The target is phosphoribosylformylglycinamidine synthase subunit PurS from Synergistales.

Target sequence: MLRHVHVFVQLKEGVLDIQGKTVANSLVSLGHDSLGSAKVGKYIQLWIEADSAAGARKEAEQMCDDLLVNPIIEQYRIEVEGE

Starting nanobody, numbered sequentially along the chain: QVQLQESGGGLVQAGGSLRLSCAASAATFSIRWMGWYRQAPGKERAAAAAASTRGRTVAADSVKGRFTISRDNAKNTVYLQMNSLKPEDTAVYYCAAFNIDPRSDAYWGQGTQVTVSS

In silico complex, binder last:
């Protein structure tokens, strides 16, 4: 069964988010004075052949380890459809 | 519970080399990353390098090209080869075992002192 998996990747607390600072500064310049800060991450969608949601999650975790996430500056959250 | 044993720290002249080792005292098959963090006096602990059970390695920009991490899965051991050492590398080096998922607990060693003299 092809399972839809959502991977949300963001910088760890304390890591400088240059994109987030640029976005925030631009939005304030456009009049959004109530904005305090912004953070920019990656959203990755995966369609994984798996017999269970738990199996799909485990495969996605390995993909994060193997490629999608830098363990020293980033963290992630995984959501599997139907879990 | 995972316990981490660090070794290999010490005093070295600038330009010299050291090799750190960290062995896990128990099987860590659910924990897929081991690595090294360091804390210099008056600074926050920062990542230096890490290796996965599947052979991927990463390193902070500040140590790329000088530090090489390797891993022996059969021994549950990681090694940090530190070459071209600078006084700025002086820190307590901590071994860590972790997963990237922030819900997972990380395990830490007691730390080993590396001092680089000019």
């Amino acid at each position: 069964m092809l399972r839809h998996v959502h991977v949300f990747v963001q910088l760890k607390e304390g890591v400088l988010d240059i994109q987030g600072k640029t976005v925030a500064n631009s939005l304030v310049s456009l009049g959004h004075d109530s904005l305090g800060s912004a953070k920019v991450g990656k959203y990755i969608q995966l369609w994984i052949e798996a017999d269970s949601a738990a199996g799909a999650r485990k495969e996605a975790e390995q993909m994060c380890d193997d490629l999608l996430v830098n363990p020293i500056i980033e963290q992630y959250r995984i959501e599997v459809e139907g879990e | 519970q995972v316990q981490l044993q660090e070794s290999g720290g010490g005093l070295v002249q600038a330009g010299g080399s050291l090799r750190l080792s960290c062995a896990a005292s128990a099987a860590t098959f659910s924990i897929r990353w081991m690595g090294w963090y360091r804390q210099a006096p008056g600074k926050e602990r920062a990542a230096a390098a890490a290796a996965s059970t599947r052979g991927r390695t990463v390193a902070a920009d500040s140590v790329k090209g000088r530090f090489t991490i390797s891993r022996d899965n059969a021994k549950n051991t990681v090694y940090l080869q530190m070459n071209s050492l600078k006084p700025e590398d002086t820190a307590v080096y901590y071994c860590a075992a972790f997963n990237i998922d922030p819900r997972s607990d990380a395990y830490w060693g007691q730390g080993t002192q590396v001092t680089v003299s000019s």

All structures and binding changes described here are computed predictions, and none has been checked by experiment.

## Design 1

The first edits to the binder are Arg32Ile + Phe98His + Ile100Val. Arg32 in CDR1 forms a salt bridge with target Asp65. In CDR3, Phe98 touches target Pro71, while Ile100 lies against target Val69, Pro71, Gln75 and Tyr76.

Here the edits sharply lower predicted binding. No reliable complex emerges, possibly in part because the salt bridge is removed. The starting nanobody remains the parent sequence, which only a better design replaces.

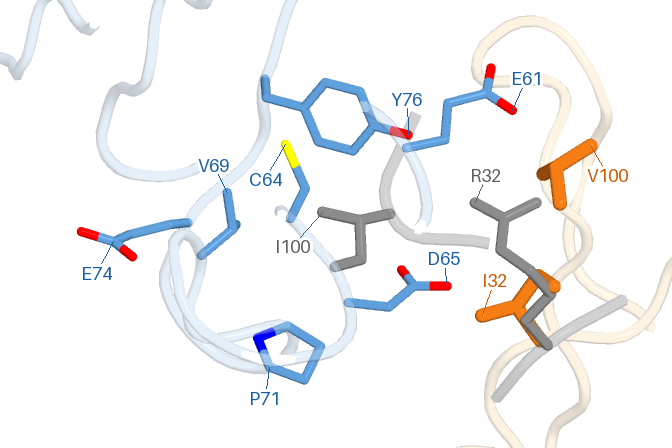
Ile100Val and Arg32Ile overlaid on the parent's pose, with old side chains gray, new ones orange and target residues, including Asp65 and Pro71, blue. Dashes in these pictures mark polar contacts in a single prediction; the text follows the consensus of the predictions, so the two can differ.

## Design 2

Arg32Ser + Ile100Val + Pro102Asn revisits two of those positions and replaces a CDR3 proline resting on target Gln75.

Predicted binding is down against the parent sequence. Ser32 only grazes target Asp65, Val100 has no stable contact, and Asn102 just reaches target Tyr76. The shorter side chains at 32 and 100 probably loosen the fit.

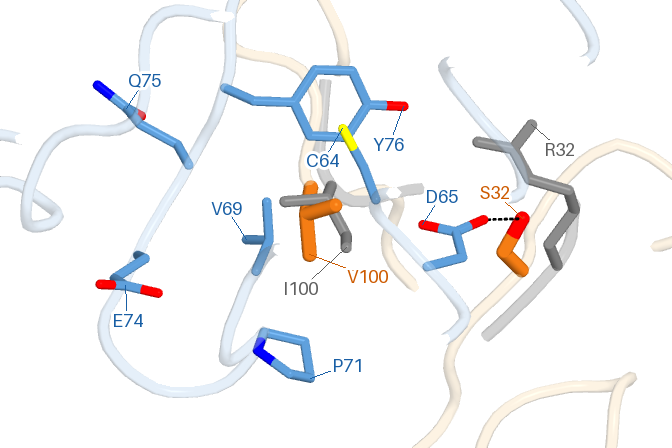
Ile100Val and Arg32Ser near target Asp65, Pro71 and Tyr76.

## Design 3

In Trp33Phe + Val58Ile + Ala59Ser, the original CDR1 tryptophan hydrogen-bonds to target Asp65 and touches Pro71. In CDR2, Val58 covers target Pro71 and Ile72, and Ala59 brushes the latter.

In this variant, the binder's modelled hold is far weaker, with no dependable pose. Phenylalanine lacks tryptophan's hydrogen-bond donor, which may contribute.

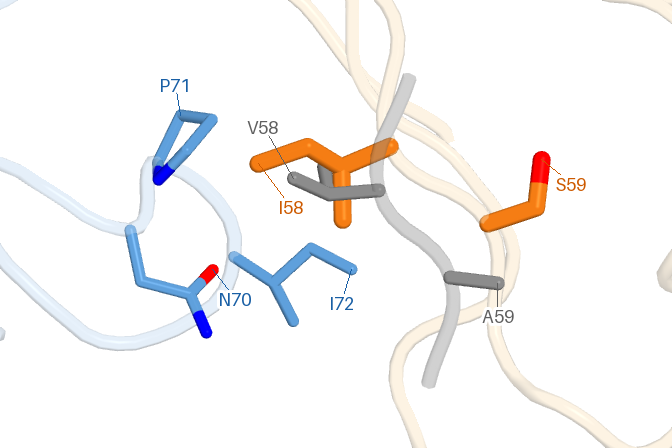
Val58Ile and Ala59Ser beside target Pro71 and Ile72.

## Design 4

Arg32Gln + Ala59Ser + Phe98Tyr alters residues that meet target Asp65, Ile72 and Pro71, respectively.

Here the edits greatly reduce expected binding, and the binder's placement is uncertain. Neutral glutamine cannot form a salt bridge, though either added hydroxyl could also be responsible.

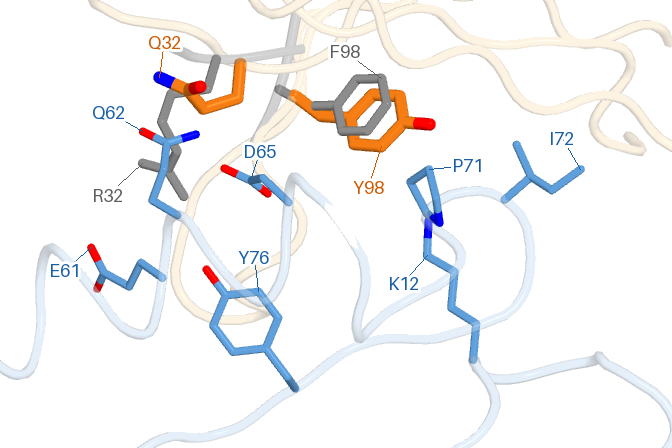
Arg32Gln and Phe98Tyr near target Asp65 and Pro71.

## Design 5

Arg56Phe + Ile100Met + Pro102Glu changes two CDR3 contacts with target Gln75, plus a CDR2 arginine. That arginine hydrogen-bonds to the target backbone at Asp65 and Val69 and touches Asp66 and Leu67.

Computed binding is roughly flat, so the parent sequence stays. Met100 and Glu102 make backbone hydrogen bonds with target Tyr76, and Glu102 adds a salt bridge to target Arg77 and a hydrogen bond to Gln10. Phe56 touches only target Asp66, so losses in CDR2 may cancel gains in CDR3.

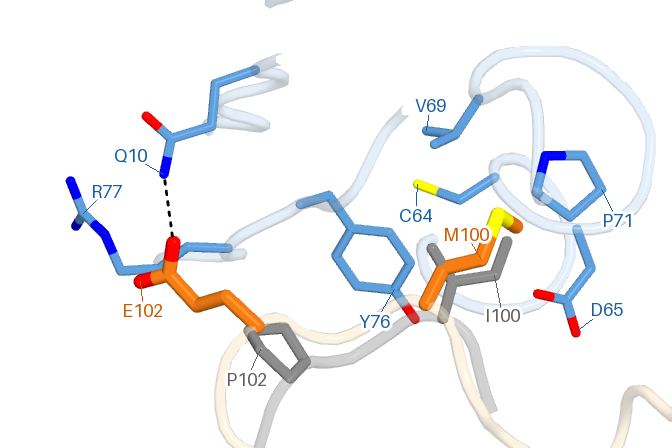
Ile100Met and Pro102Glu near target Gln10, Tyr76 and Arg77.

## Design 6

Ala59Ile + Ile100Leu enlarges the residue skimming target Ile72 and reshapes the one against target Val69, Pro71, Gln75 and Tyr76.

The binder's predicted hold is stronger, and this becomes the parent sequence. Ile59 still makes little contact, while Leu100 gives up target Gln75 and gains a backbone hydrogen bond with Tyr76. Binder Tyr37 now hydrogen-bonds to target Lys12, and binder Ala50 replaces Phe98 against target Pro71. Leucine branches farther from the backbone than isoleucine, which may help CDR3 settle against the target strand.

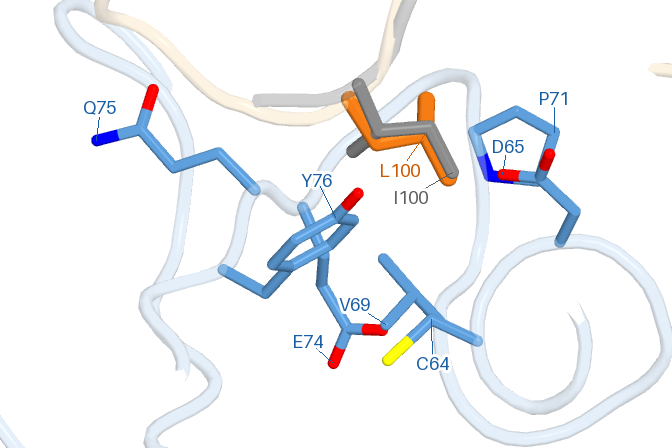
Ile100Leu among target Val69, Pro71 and Tyr76.

## Design 7

Arg54Pro + Leu100Phe + Pro102Ala changes the new leucine, the proline on target Gln75, and a CDR2 arginine that hydrogen-bonds to target Gln62 and pairs with Asp66.

Here the edits lower predicted binding steeply, leaving no trustworthy pose. Proline removes a charge pair and may distort CDR2, while phenylalanine may crowd the leucine's site.

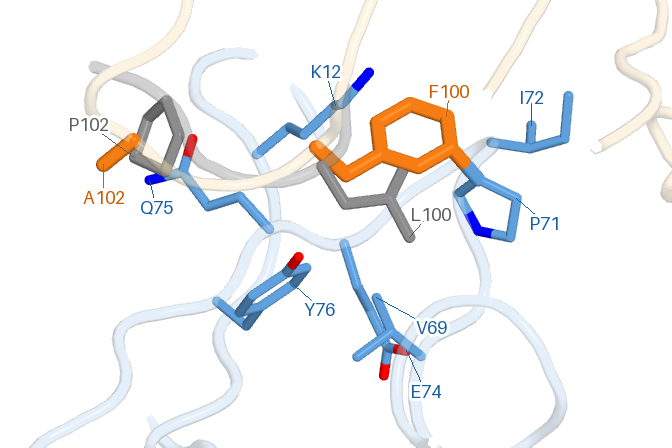
Leu100Phe and Pro102Ala near target Pro71, Gln75 and Tyr76.

## Design 8

Arg32Lys + Arg56Lys + Leu100Val shortens the leucine and swaps two arginines that engage target Asp65. In this parent, Arg32 also hydrogen-bonds to target Tyr76.

Modelled binding is far below that of the parent sequence. All three new residues touch the target, but the salt bridge and hydrogen bonds at these positions disappear. Positive charge alone seems insufficient, perhaps because arginine offers more reach and more hydrogen-bond donors.

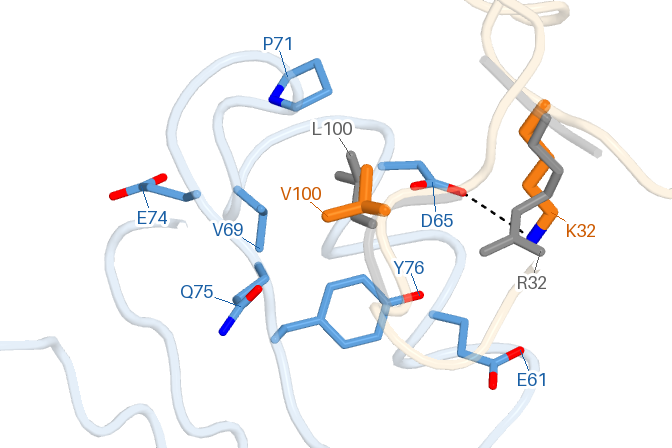
Leu100Val and Arg32Lys near target Asp65, Pro71 and Tyr76.

## Design 9

Asp101Asn + Pro102Asn + Arg103Thr rewrites part of CDR3. Asp101 touches target Tyr76, Pro102 touches target Gln75, and Arg103 has no consistent partner.

In this variant, the binder's computed hold is stronger, and all three edits carry forward. Asn101 stays on target Tyr76, Asn102 has no lasting contact, and Thr103 meets target Lys12 and hydrogen-bonds to Gln75. Removing two charges or freeing the backbone from proline may help, but the effects cannot be separated.

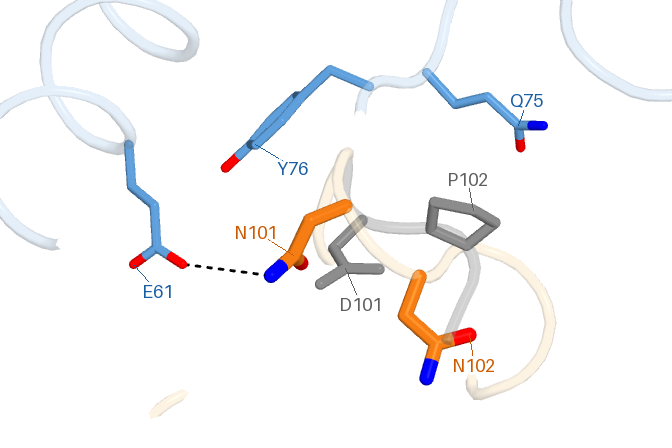
Asp101Asn and Pro102Asn near target Glu61, Gln75 and Tyr76.

## Design 10

Ala50Ile + Thr103Gln + Ala106Thr changes a CDR2 alanine on target Pro71, the threonine beside target Lys12 and Gln75, and a CDR3 alanine without stable contacts.

Here the edits raise predicted binding, giving a new parent sequence. Ile50 covers both target Pro71 and Ile72, and binder Arg56 shifts from target Leu67 to Pro71, although binder Tyr37 loses its hydrogen bond. Neither Gln103 nor Thr106 steadily touches the target, so fuller hydrophobic packing at 50 is a plausible but unproven cause.

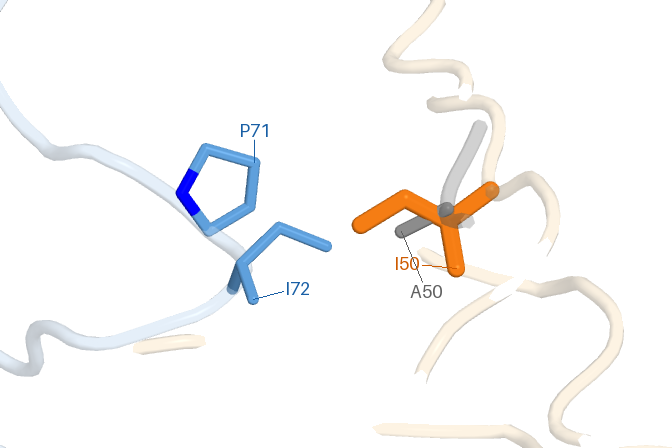
Ala50Ile beside target Pro71 and Ile72.

## Design 11

Ile50Val + Leu100Tyr trims the residue covering target Pro71 and Ile72 and enlarges the one against target Val69, Pro71 and Tyr76.

Expected binding is sharply down against the parent sequence. Val50 no longer reaches target Ile72. Tyr100 keeps leucine's contacts, but binder Arg56 leaves target Pro71 and binder Asn102 stops packing against target Tyr76. These losses apparently outweigh a new salt bridge from binder Arg32 to target Glu61.

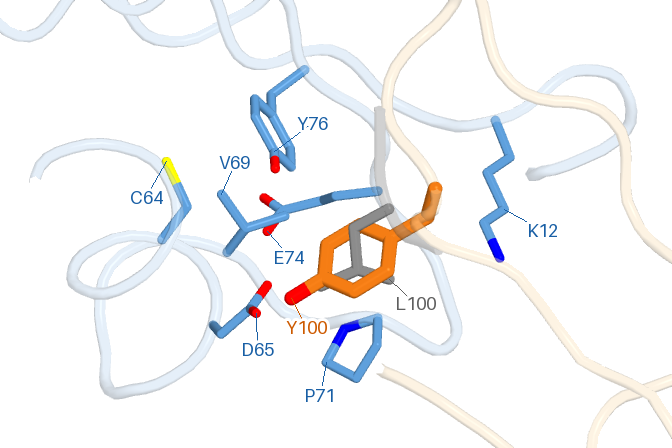
Leu100Tyr among target Val69, Pro71 and Tyr76.

## Design 12

Arg32Lys + Arg54Phe replaces the arginines paired with Asp65 and Asp66 on the target helix.

The binder's predicted hold is weaker. Lys32 keeps its salt bridge but loses the hydrogen bond to target Tyr76, and Phe54 lies against both aspartates without balancing their charge. Binder Arg56 also loses its bond to target Val69. The thinner polar network probably explains the decline.

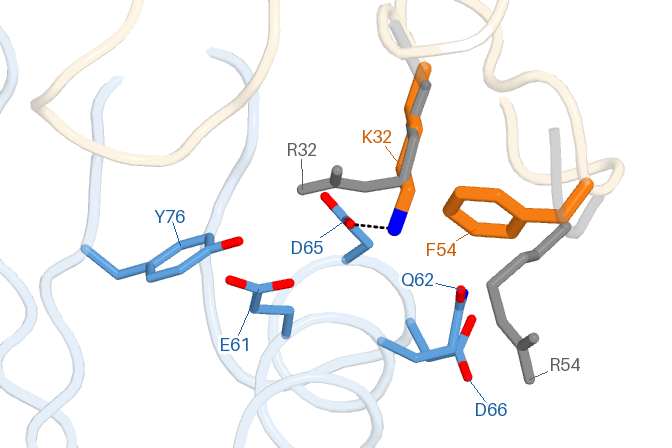
Arg54Phe and Arg32Lys near target Asp65, Asp66 and Tyr76.

## Design 13

Arg54Tyr + Leu100Asp + Asn102Ser alters the partner of target Asp66 and two CDR3 residues backbone-bonded to target Tyr76. In this parent, Asn102 also rests against target Gln75 and Tyr76.

Here the edits cut computed binding severely, and no reliable complex forms. Likely costs include the lost salt bridge and a carboxylate placed in a largely nonpolar site.

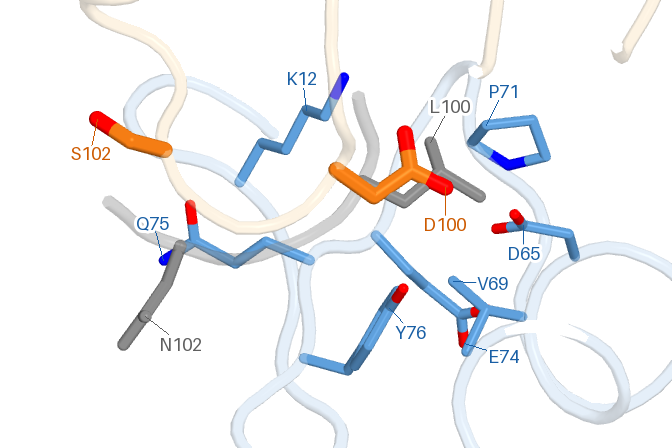
Leu100Asp and Asn102Ser near target Pro71, Gln75 and Tyr76.

## Design 14

Trp33Phe + Leu100Ile + Asn101Leu changes the tryptophan on target Asp65 and Pro71, along with two residues on target Tyr76.

Predicted binding falls far below the parent's, with the pose unresolved. Phenylalanine cannot donate tryptophan's hydrogen bond, and restoring isoleucine may undo the backbone pairing seen with leucine.

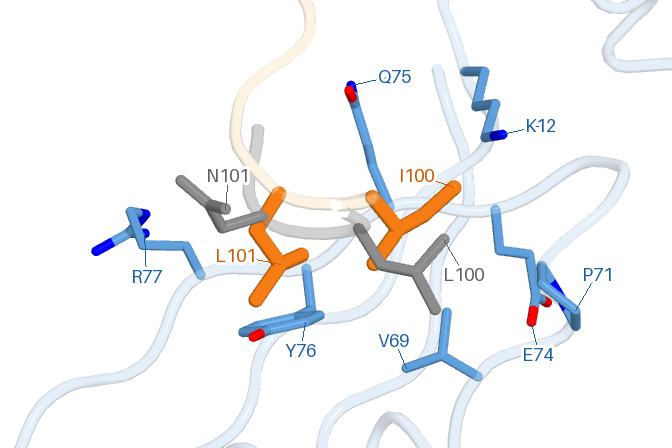
Leu100Ile and Asn101Leu overlaid on the parent's pose near target Pro71 and Tyr76.

## Design 15

Ile50Ala + Leu100Ser shrinks two hydrophobic side chains that contact target Pro71.

In this variant, the binder's modelled hold is weaker. Ala50 only brushes target Ile72. Ser100 keeps the backbone bond to target Tyr76 and adds a hydrogen bond to the Pro71 backbone, but loses Val69. The extra bond seemingly cannot repay the lost packing.

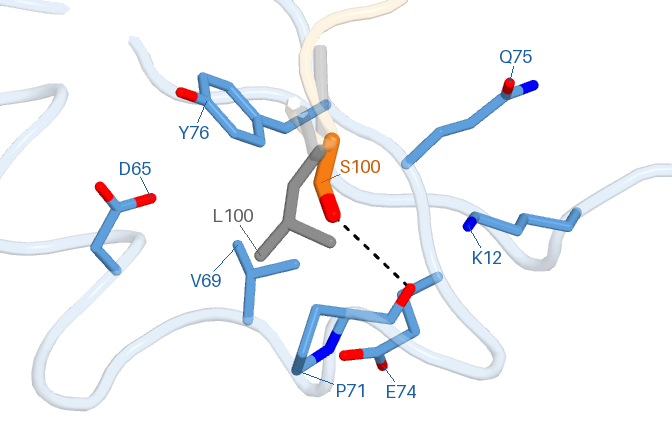
Leu100Ser near target Val69, Pro71 and Tyr76.

## Design 16

Val58Asp + Leu100Arg + Asn101Phe puts charges at two positions touching target Pro71 and a ring at one touching target Tyr76.

Here the edits greatly lower expected binding. The binder finds no convincing pose, plausibly because burying charges against the nonpolar target loop strips them of water without supplying partners.

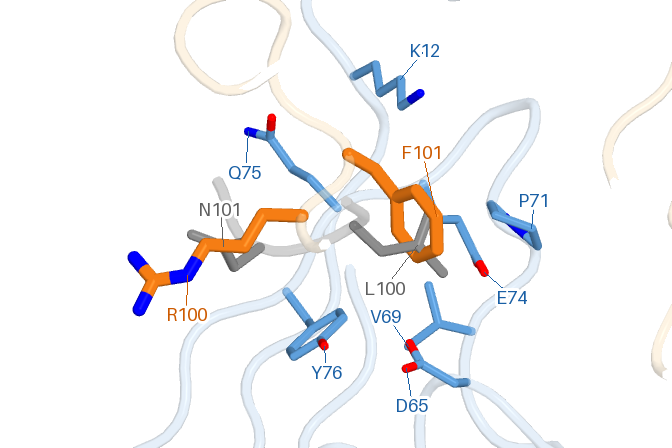
Leu100Arg and Asn101Phe near target Val69, Pro71 and Tyr76.

## Design 17

Trp33Tyr + Leu100Ser + Asn102Thr replaces the ring bonded to target Asp65 and both residues paired with the backbone of target Tyr76.

Computed binding is down steeply against the parent sequence. Tyr33 bonds to the backbone of target Asp65. Both CDR3 backbone bonds survive, but Ser100 loses target Val69 and Pro71, and Thr102 no longer packs against target Tyr76. This suggests that backbone pairing needs side-chain support.

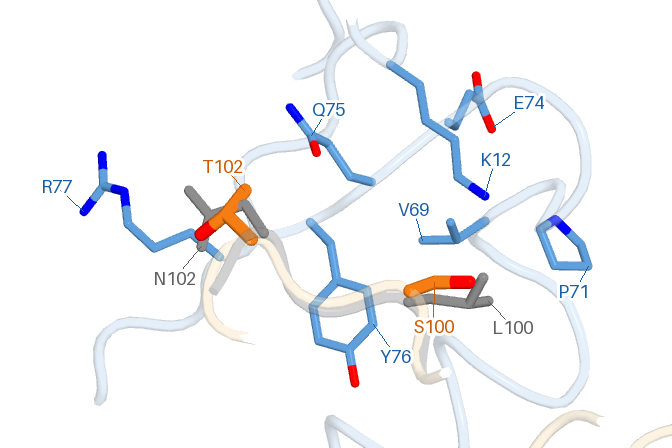
Leu100Ser and Asn102Thr near target Pro71, Gln75 and Tyr76.

## Design 18

Arg32Leu + Asn102Asp changes the arginine linking target Asp65 and Tyr76 and the asparagine along target Gln75 and Tyr76.

The binder's predicted hold is much weaker, with no clear pose. Both edits make the binder more negative, which probably suits this acidic surface poorly.

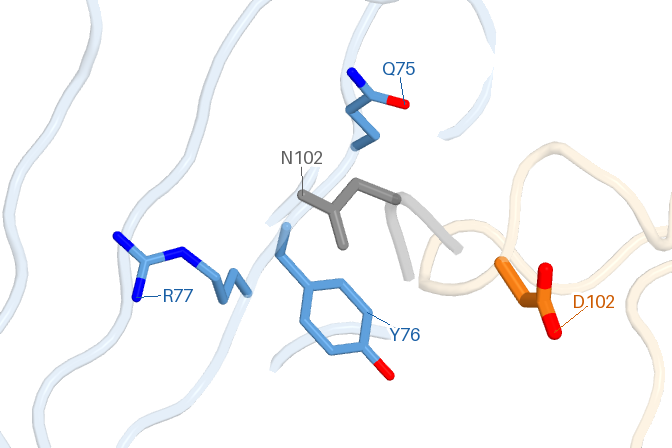
Asn102Asp overlaid on the parent's pose beside target Gln75, Tyr76 and Arg77.

## Design 19

Arg56Tyr + Leu100Tyr replaces the arginine gripping the target backbone at Asp65 and Val69 and the leucine against target Val69, Pro71 and Tyr76.

Here the edits lower modelled binding sharply, and the complex is uncertain. Tyrosine is unlikely to reproduce both of arginine's backbone bonds, and two rigid rings may fit poorly.

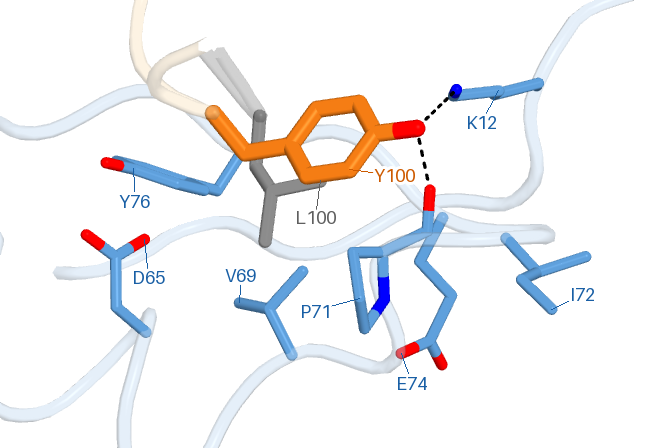
Leu100Tyr near target Val69, Pro71 and Tyr76.

## What the predictions favor

The best is Design 10, predicted to bind far better than the starting nanobody. It carries Ala50Ile + Ala59Ile + Ile100Leu + Asp101Asn + Pro102Asn + Arg103Gln + Ala106Thr.

Final sequence: QVQLQESGGGLVQAGGSLRLSCAASAATFSIRWMGWYRQAPGKERAAAAIASTRGRTVIADSVKGRFTISRDNAKNTVYLQMNSLKPEDTAVYYCAAFNLNNQSDTYWGQGTQVTVSS

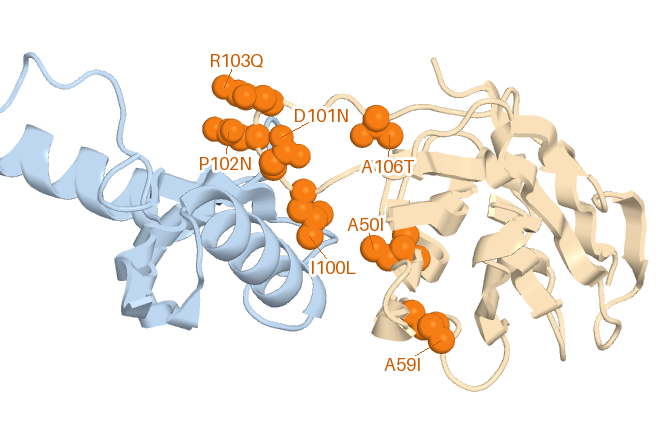
The final complex, with the target pale blue, the binder pale orange and side chains that differ from the start as orange spheres.

At the target's acidic helix, the predictions favor binder Arg32 and Arg54 for salt bridges to Asp65 and Asp66, supported by hydrogen bonds from binder Trp33 and Arg56. Over the target's Pro71 and Ile72, they favor nonpolar cover from binder Ala47, Ile50 and Val58. Along the target strand, they favor leucine at binder position 100, followed by two neutral asparagines, with Leu100 and Asn102 pairing with the backbone of target Tyr76.

They argue against replacing the interface arginines or Trp33, shrinking Ile50, and putting charged, aromatic, small or beta-branched residues at 100. Because every design combines edits, these preferences rest on patterns across designs, and no single edit's contribution is isolated.